Designing a minibinder against a Myxococcia oxidoreductase

The target is a nitroreductase family deazaflavin-dependent oxidoreductase from Myxococcia.

Target sequence: MAPDIVKIKPKPEGLDKPYVGKIIKAMSKVNVAVYRWSGGLLGSKWRVGSAFPWGIPVLLLTAVGRKSGQPRTTPLVFIEDGGNVIVVGSQGGLPKDPLWYKNLVATPECEVQIKRRKMKMRARTATAEEREVLWPKLVAHYPDFASYATWTDRVIPVVILEPSS

Starting binder sequence: NEHEEMFKLALKIFTNFLLSIGAADDAKLSKAIFKLFVKELRKEGINFSEKEQDEMYKLAIQAASQ

Here is the predicted structure of the unmutated complex.
Amino acid sequence: MAPDIVKIKPKPEGLDKPYVGKIIKAMSKVNVAVYRWSGGLLGSKWRVGSAFPWGIPVLLLTAVGRKSGQPRTTPLVFIEDGGNVIVVGSQGGLPKDPLWYKNLVATPECEVQIKRRKMKMRARTATAEEREVLWPKLVAHYPDFASYATWTDRVIPVVILEPSS
Amino acid sequence: NEHEEMFKLALKIFTNFLLSIGAADDAKLSKAIFKLFVKELRKEGINFSEKEQDEMYKLAIQAASQ
């Protein structure tokens, strides 16, 4: 029995502490390294927060750092929709938009790696109407997005990555 | 205490990663990944003693092997 209602988890105590973001960043760097070493065979799924016991697929997003001009890579859960790739700026429910989102707003051209496939893409923020269609699909694959949305007052951006080549 | 909370969170995050990739039964791989994680934590100013590192690794392997 799989009810339509997603269980909402309470906000973890101390989520806003500075060390939380630092530990997540450290593991994100490890995830990128392992993903690249293995050509996406390892580190390309996340089980925590996923609707599936084997995990949900993870891509590597590379965007131009808006201050440094250097490539910045981060692992993100995603879904595919109509030839587009959809990612979410939830930052685990933290109160500020993730740096990768700010980078994409400044320079929307990016590269996505899914397993061994690398694709050039262009980012845009979903409109309110697009978000209404996409949000239930995202939550169905990664229910923790619903919890994250209750932990913050900001509107968590849904980002549509469109093929650019 | 904040240090203890950092230890618990780091342990949880590392354990979840090991579960994600099924590395718990490959001691060479899991230890290499752990050493990289410790290195990345140190870059963020988060330092655990050698005793704490040994404990975290043992607890993570135990949790991920079940």

All structures and outcomes described here are computed predictions, and none has been tested in the laboratory.

The first mutant, S20Y/E44F, comes out behind the starting design in the prediction. The binder's Ser20 only grazes target Lys45, Trp46 and Arg47, whereas tyrosine lies against Trp46, Arg47 and Val48 and hydrogen bonds to the Arg47 backbone. Binder Phe44 adds contact with target Ala26 but cannot keep the salt bridge that Glu44 makes to target Lys25. Binder Asn16 also loses target Val48. Either replacement could be responsible, and the starting design remains the running best.

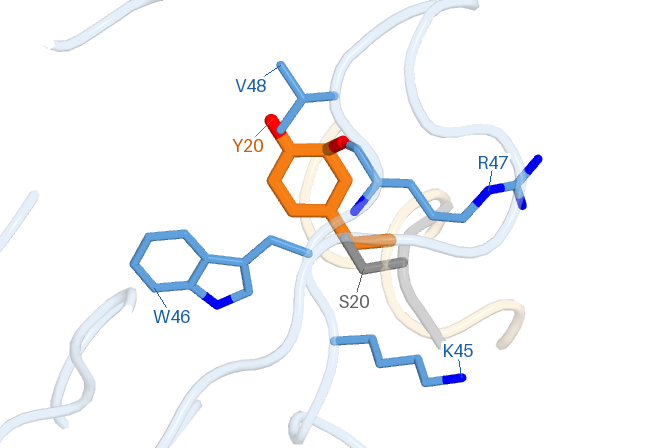
S20Y, with the old side chain in gray, the new one in orange, and target Lys45, Trp46, Arg47 and Val48 in blue. Dashes in these pictures mark polar contacts in a single prediction; a bond that most other predictions lack is treated as absent in the text.

The mutant F17K/L41A is disfavored by the calculation. Binder Phe17 rests against target Met27, Asn31 and Val34. Lysine keeps Met27 and hydrogen bonds to Asn31, but gives up Val34. Binder Leu41 covers target Ile23 and Ala26, while alanine scarcely reaches Ala26. Both replacements remove nonpolar surface from the interface, a loss that the new hydrogen bond probably cannot repay.

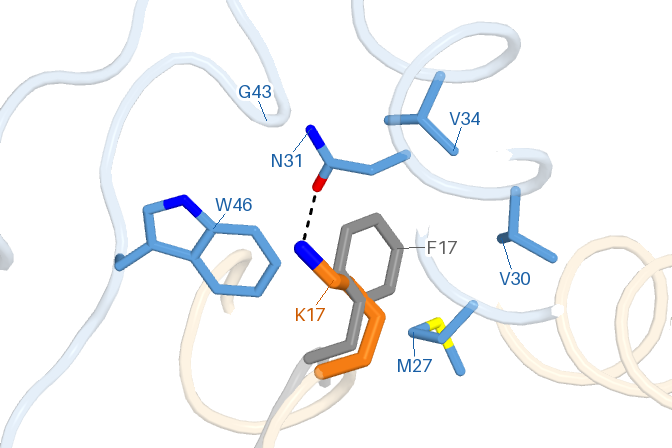
F17K among target Met27, Val30, Asn31, Val34, Gly43 and Trp46.

With E2D/I21V, the prediction is essentially unchanged. Binder Asp2 keeps the contact with target Tyr19 and adds a salt bridge to target Lys17, and binder Val21 settles against target Leu42, which isoleucine only brushes. These added contacts bring no clear advantage, and a mutant that merely ties is not carried forward.

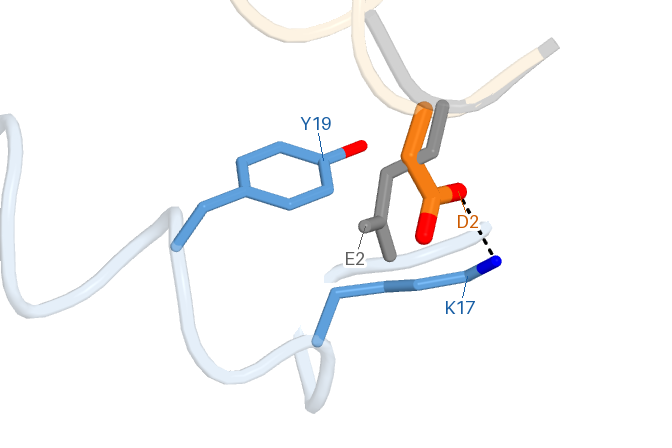
E2D beside target Lys17 and Tyr19.

F37M/E40V comes out level with the running best. Binder Phe37 spans target Ala26, Met27 and Val30, of which methionine keeps only Met27. Binder Val40 meets target Ala26 and Lys29 as glutamate does, and binder Glu44 gains a salt bridge to that lysine. The binder's first helix also loses some contact with target Ile23 and Met27. The contacts do not explain why this thinner packing is tolerated.

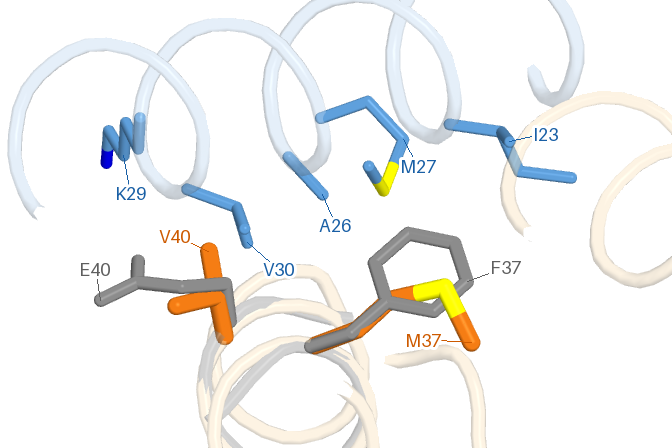
F37M and E40V facing target Ile23, Ala26, Met27, Lys29 and Val30.

The calculation disfavors S20W/E44W. Binder Trp20 spreads over target Trp46, Arg47 and Val48 and makes a backbone hydrogen bond to Arg47, but binder Leu19 loses its own bond to that residue and binder Asn16 loses Val48. Binder Trp44 lies on target Lys22, Lys25 and Ala26 without a salt bridge. The resemblance to S20Y/E44F suggests that large rings at this pair of positions win contacts at the expense of more useful ones.

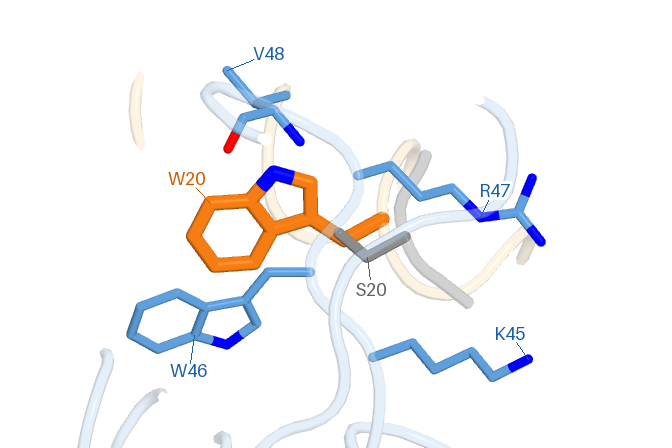
S20W beside target Lys45, Trp46, Arg47 and Val48.

L41Y/E44Q makes little difference to the prediction. Binder Tyr41 takes over leucine's contacts with target Ile23 and Ala26, and binder Gln44 stays against target Lys22 and Lys25, though without a charge to pair with them. Elsewhere, binder Glu5 gains polar contacts with target Lys17 and Tyr19, while binder Ala10, Phe14 and Leu19 lose contacts. The salt bridge from position 44 appears dispensable, at least in this combination.

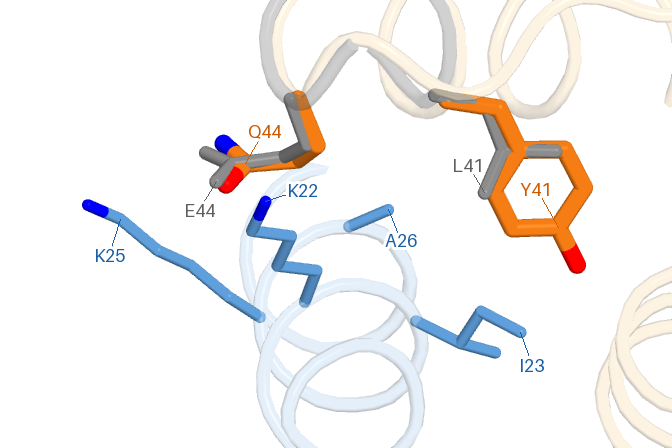
L41Y and E44Q with target Lys22, Ile23, Lys25 and Ala26.

L19G/E40K is neither favored nor disfavored. Binder residue 19 hydrogen bonds to target Arg47 through its backbone, which glycine can also do. Binder Lys40 still lies against target Ala26 and Lys29 despite the reversed charge, so this position probably contributes through the carbon portion of its side chain more than through attraction to the target's lysine.

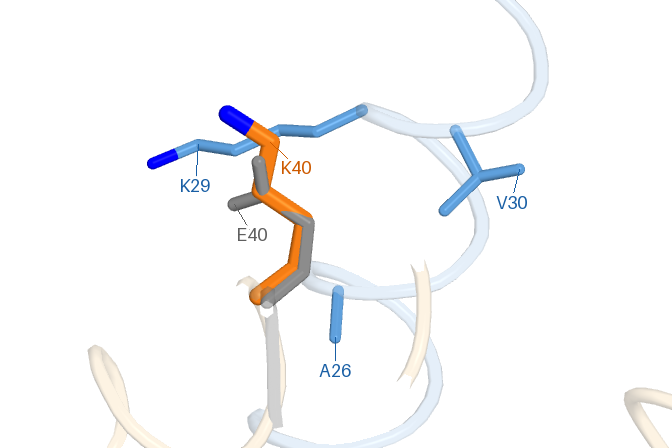
E40K opposite target Ala26, Lys29 and Val30.

The mutant L29I/Q66N ties with the running best. Leucine and isoleucine at binder position 29 both just skim target Leu42, and neither amide at the binder's terminal position 66 has a lasting contact. Among several shifts elsewhere, the backbone hydrogen bond to target Arg47 passes from binder Leu19 to Ser20. A tie is unsurprising for conservative replacements so peripheral to the interface.

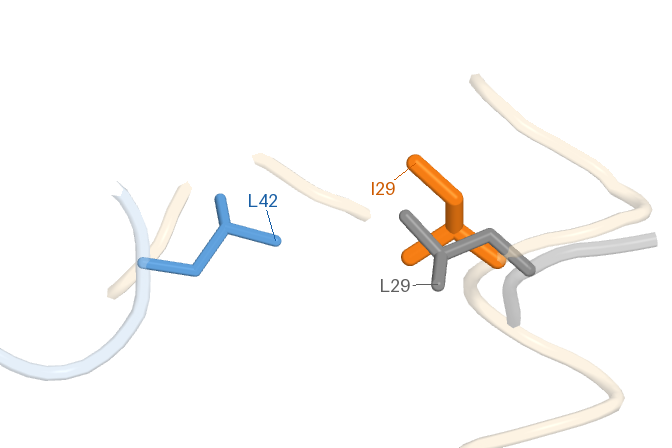
L29I near target Leu42.

F14Y/L36K comes out far behind in the prediction. In the running best, binder Phe14 touches target Met27 and binder Leu36 touches target Val30. The mutant cannot be placed reliably on the target, so its contacts are unknown. Adding a hydroxyl and a charge at nonpolar sites may disturb the interface or the packing of the binder's own helices, but the two effects cannot be separated here.

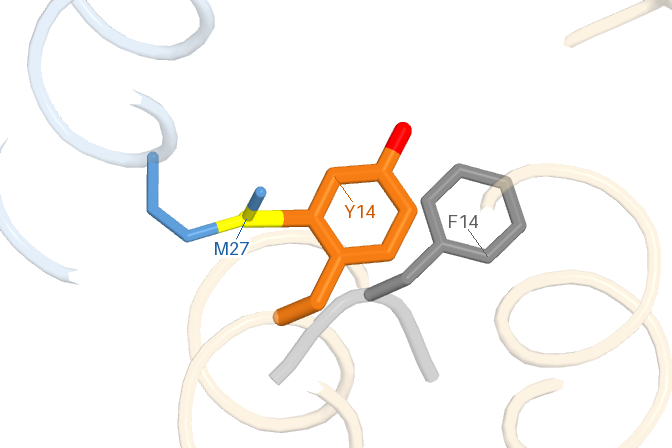
F14Y shown with target Met27.

For E40L/L41Y, the calculation shows no real preference. Binder Leu40 keeps target Ala26 and Lys29, and binder Tyr41 keeps target Ile23 and Ala26. Gains and losses elsewhere may offset each other: binder Phe17 reaches target Val30, for example, while binder Phe37 leaves Ala26. Making position 40 more hydrophobic offers no evident benefit, and the starting design is still the running best.

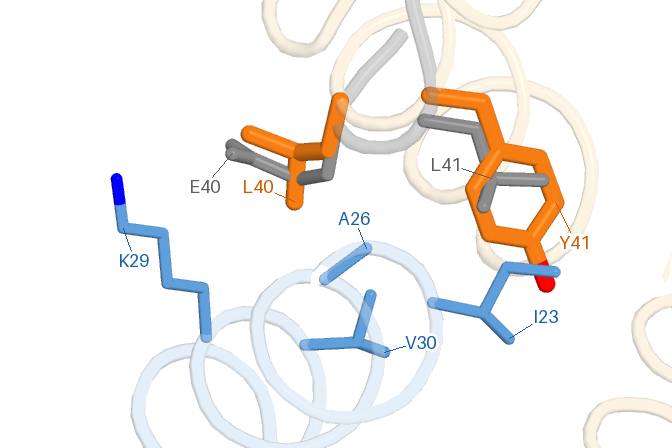
E40L and L41Y against target Ile23, Ala26, Lys29 and Val30.

K12E/I13Q comes out ahead in the prediction and becomes the running best. Binder position 12 has no persistent target contact with either charge. Binder Ile13 touches target Ile23 and Met27, while glutamine keeps only Met27. The backbone hydrogen bond to target Arg47 moves from binder Leu19 to Ser20, binder Ile46 gains target Lys22, and binder Ala10 and Phe14 lose contacts. These shifts do not readily explain the gain. Altered charge or a different seating of the first helix may contribute, but neither replacement can be credited alone. Both are carried forward.

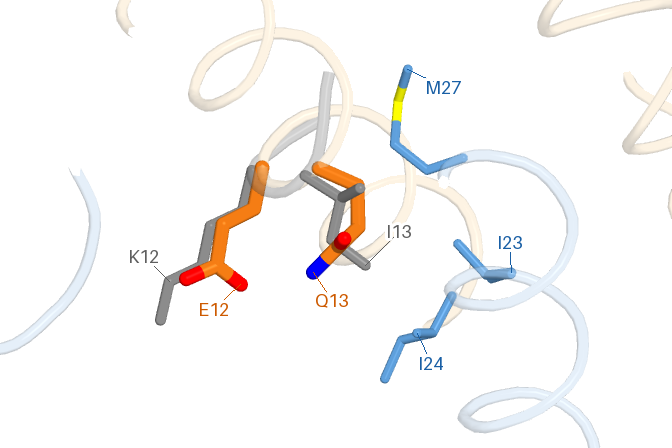
K12E and I13Q with target Ile23, Ile24 and Met27.

On this new background, F14M/S20P leaves the prediction about where it was. Binder Met14 rests on target Met27, which phenylalanine now only grazes. Binder Ser20 touches target Trp46 and hydrogen bonds to Arg47 through both backbone and side chain. Proline loses those bonds and instead leans on target Lys45 and Arg47. New contacts from binder Phe17, Leu19 and Leu29 to the same target loop may compensate.

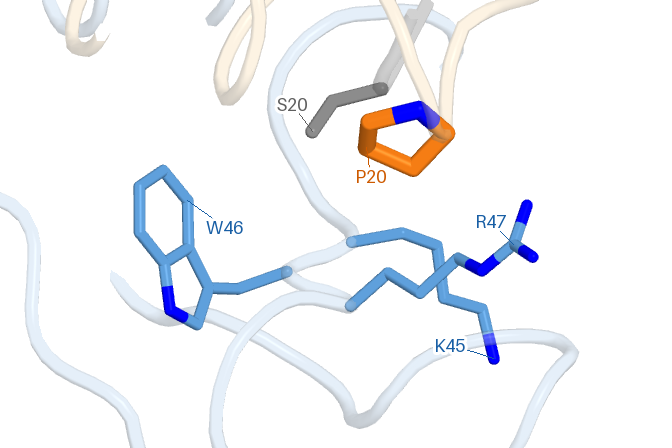
S20P beside target Lys45, Trp46 and Arg47.

E5M/L36K falls behind the running best in the prediction. Binder position 5 stays at the fringe, with methionine just brushing target Glu13 and Tyr19. Binder Lys36 still reaches target Val30, but binder Ser20 loses its backbone hydrogen bond to target Arg47. Both mutants containing L36K have lost ground, which suggests that a charged group is a poor neighbor for this valine, although each carries a second replacement.

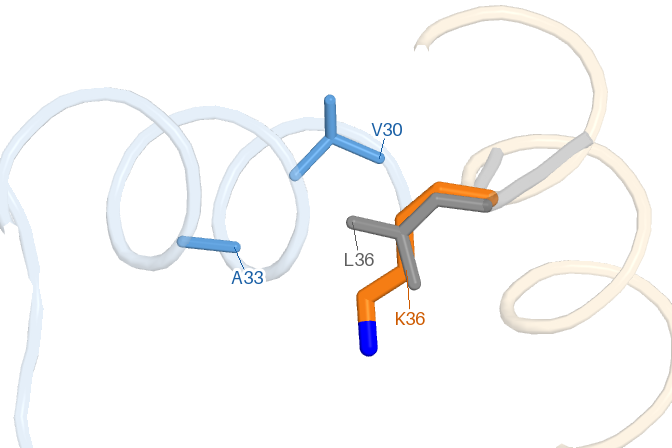
L36K opposite target Val30 and Ala33.

A23R/D25N is favored by the calculation, and both replacements join the running best. They lie in the loop between the binder's helices. Arg23 makes glancing contact with target Leu42, where alanine has no steady partner, and position 25 has none before or after. Direct contacts therefore do not account for the improvement. The pair makes the loop more positive and might change its preferred shape, but either explanation is conjecture.

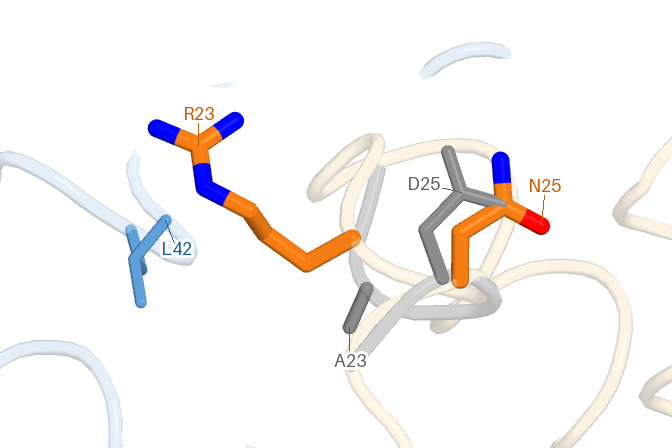
A23R and D25N with target Leu42.

L9E/L19V comes out even with the new running best. Binder Leu9 touches target Tyr19, Val20 and Ile23, and glutamate keeps the latter two, presumably through its methylene groups. Binder Val19 trades the backbone hydrogen bond to target Arg47 for contact with target Phe52. Tolerance of a charge at position 9 suggests that the tip of this side chain can reach water.

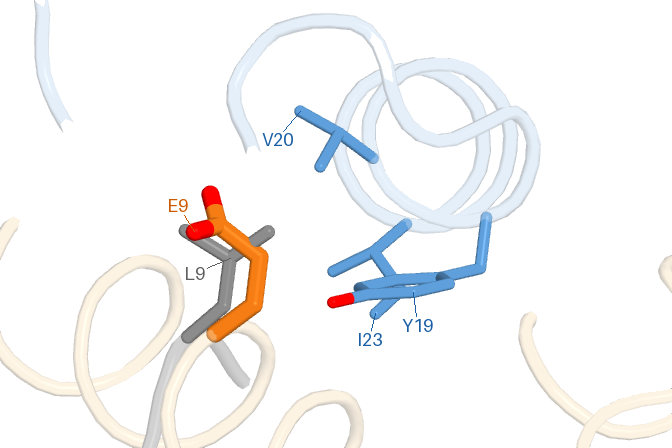
L9E beside target Tyr19, Val20 and Ile23.

The calculation rates F37Y/E44Y about the same as the running best. Binder Tyr37 preserves the ring's contacts with target Ala26, Met27 and Val30. Binder Tyr44 gives up the salt bridge but lies along target Lys22, Lys25 and Ala26, and binder Leu29 gains target Trp37. Since a ring at position 44 is tolerated here, the earlier setbacks with paired aromatic replacements more likely arise at position 20, though the backgrounds differ.

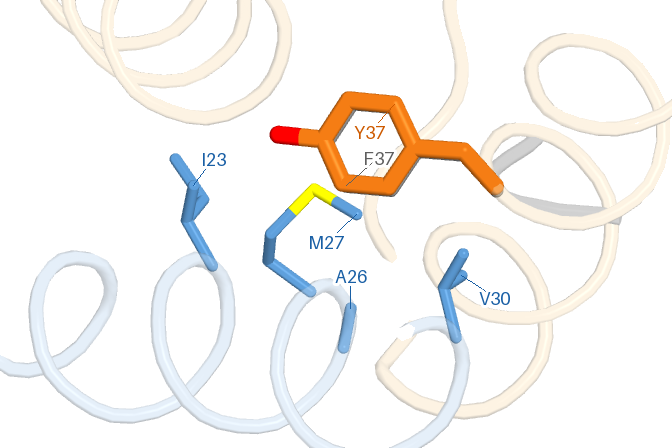
F37Y facing target Ile23, Ala26, Met27 and Val30.

F17Y/E44Q is strongly disfavored by the calculation. Binder Tyr17 keeps target Met27, Asn31 and Val34 and adds a hydrogen bond to Asn31, but lacks phenylalanine's contact with target Gly43. Binder Gln44 loses the salt bridge to target Lys25. Because E44Q is tolerated alongside L41Y, suspicion falls mainly on Tyr17. Its hydroxyl may crowd the site, or cost more to remove from water than the hydrogen bond returns.

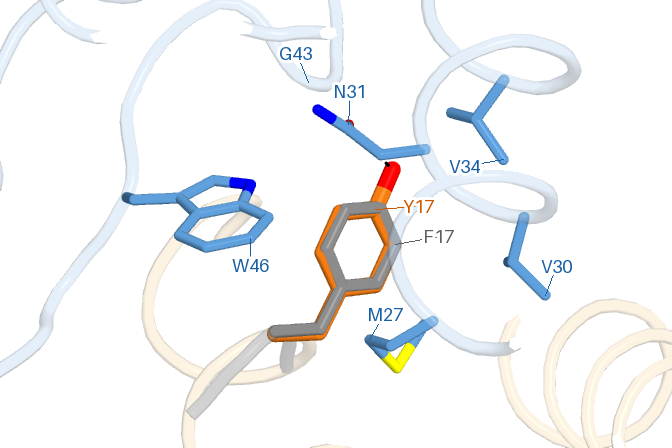
F17Y among target Met27, Val30, Asn31, Val34, Gly43 and Trp46.

The prediction puts S20Q/F37L behind the running best. Binder Gln20 still touches target Trp46 but loses serine's hydrogen bonds to target Arg47. Binder Leu37 keeps target Ala26, Met27 and Val30, while binder Ile46 loses target Lys22. Proline at position 20 also lacks those bonds and is tolerated, so glutamine's length may matter more than the missing bonds. The smaller side chain at position 37 could contribute too.

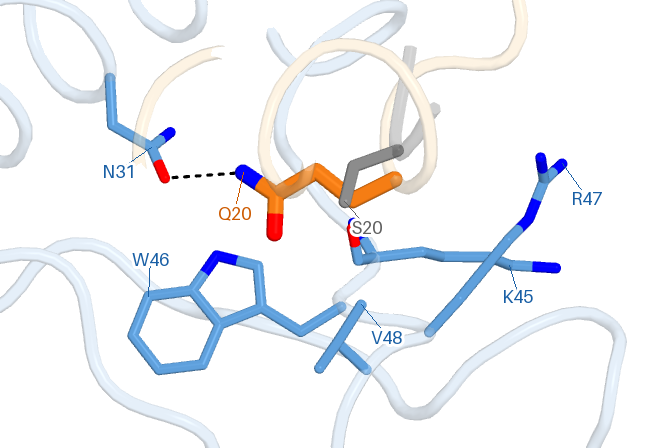
S20Q with target Asn31, Lys45, Trp46, Arg47 and Val48.

E2D/E44D produces no clear change in the prediction. Binder Asp2 again touches target Tyr19 and pairs with target Lys17. Binder Asp44 retains the salt bridge to target Lys25, though it no longer lies along that side chain, and binder Leu9 loses Tyr19. The shorter acids seem to serve about as well as the longer ones, and the running best stands.

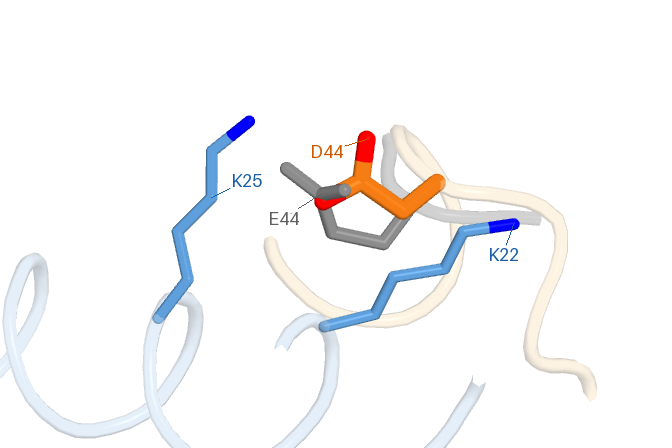
E44D beside target Lys22 and Lys25.

The best design overall is K12E/I13Q/A23R/D25N, which comes out far ahead of the starting design in the prediction and has a confidently modelled interface.

Final binder sequence: NEHEEMFKLALEQFTNFLLSIGRANDAKLSKAIFKLFVKELRKEGINFSEKEQDEMYKLAIQAASQ

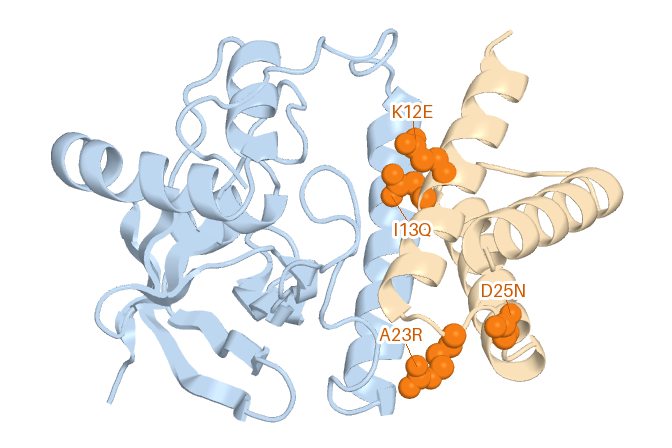
The final complex, with the target in pale blue, the binder in pale orange and the side chains that differ from the start as orange spheres.

Against this target, the predictions favor a binder whose two helices cover the largely nonpolar face running from target Tyr19 to Val34. Binder Met6, Leu9, Leu41 and Ile46 gather around target Ile23, while binder Phe17, Ile33, Leu36 and Phe37 cover target Met27, Val30 and Val34. Binder Asn16, Leu19, Ser20 and Ile21 engage the adjoining target loop, with hydrogen bonds to its Arg47.

Since the replacements all come in pairs, preferences at single binder positions are inferences. The calculation appears to favor phenylalanine at 17, a compact residue such as serine or proline at 20, and a nonpolar one such as leucine at 36. Position 37 accepts phenylalanine, tyrosine or methionine, position 41 accepts leucine or tyrosine, and positions 40 and 44, beside the target's lysines, allow varied chemistry. The choices to avoid are lysine or tyrosine at 17, long or bulky side chains at 20 and lysine at 36, with tyrosine at 14 and alanine at 41 also suspect. The predicted gains come from Glu12 with Gln13 and from Arg23 with Asn25, polar pairs that add little direct contact and leave the central aromatic residues in place.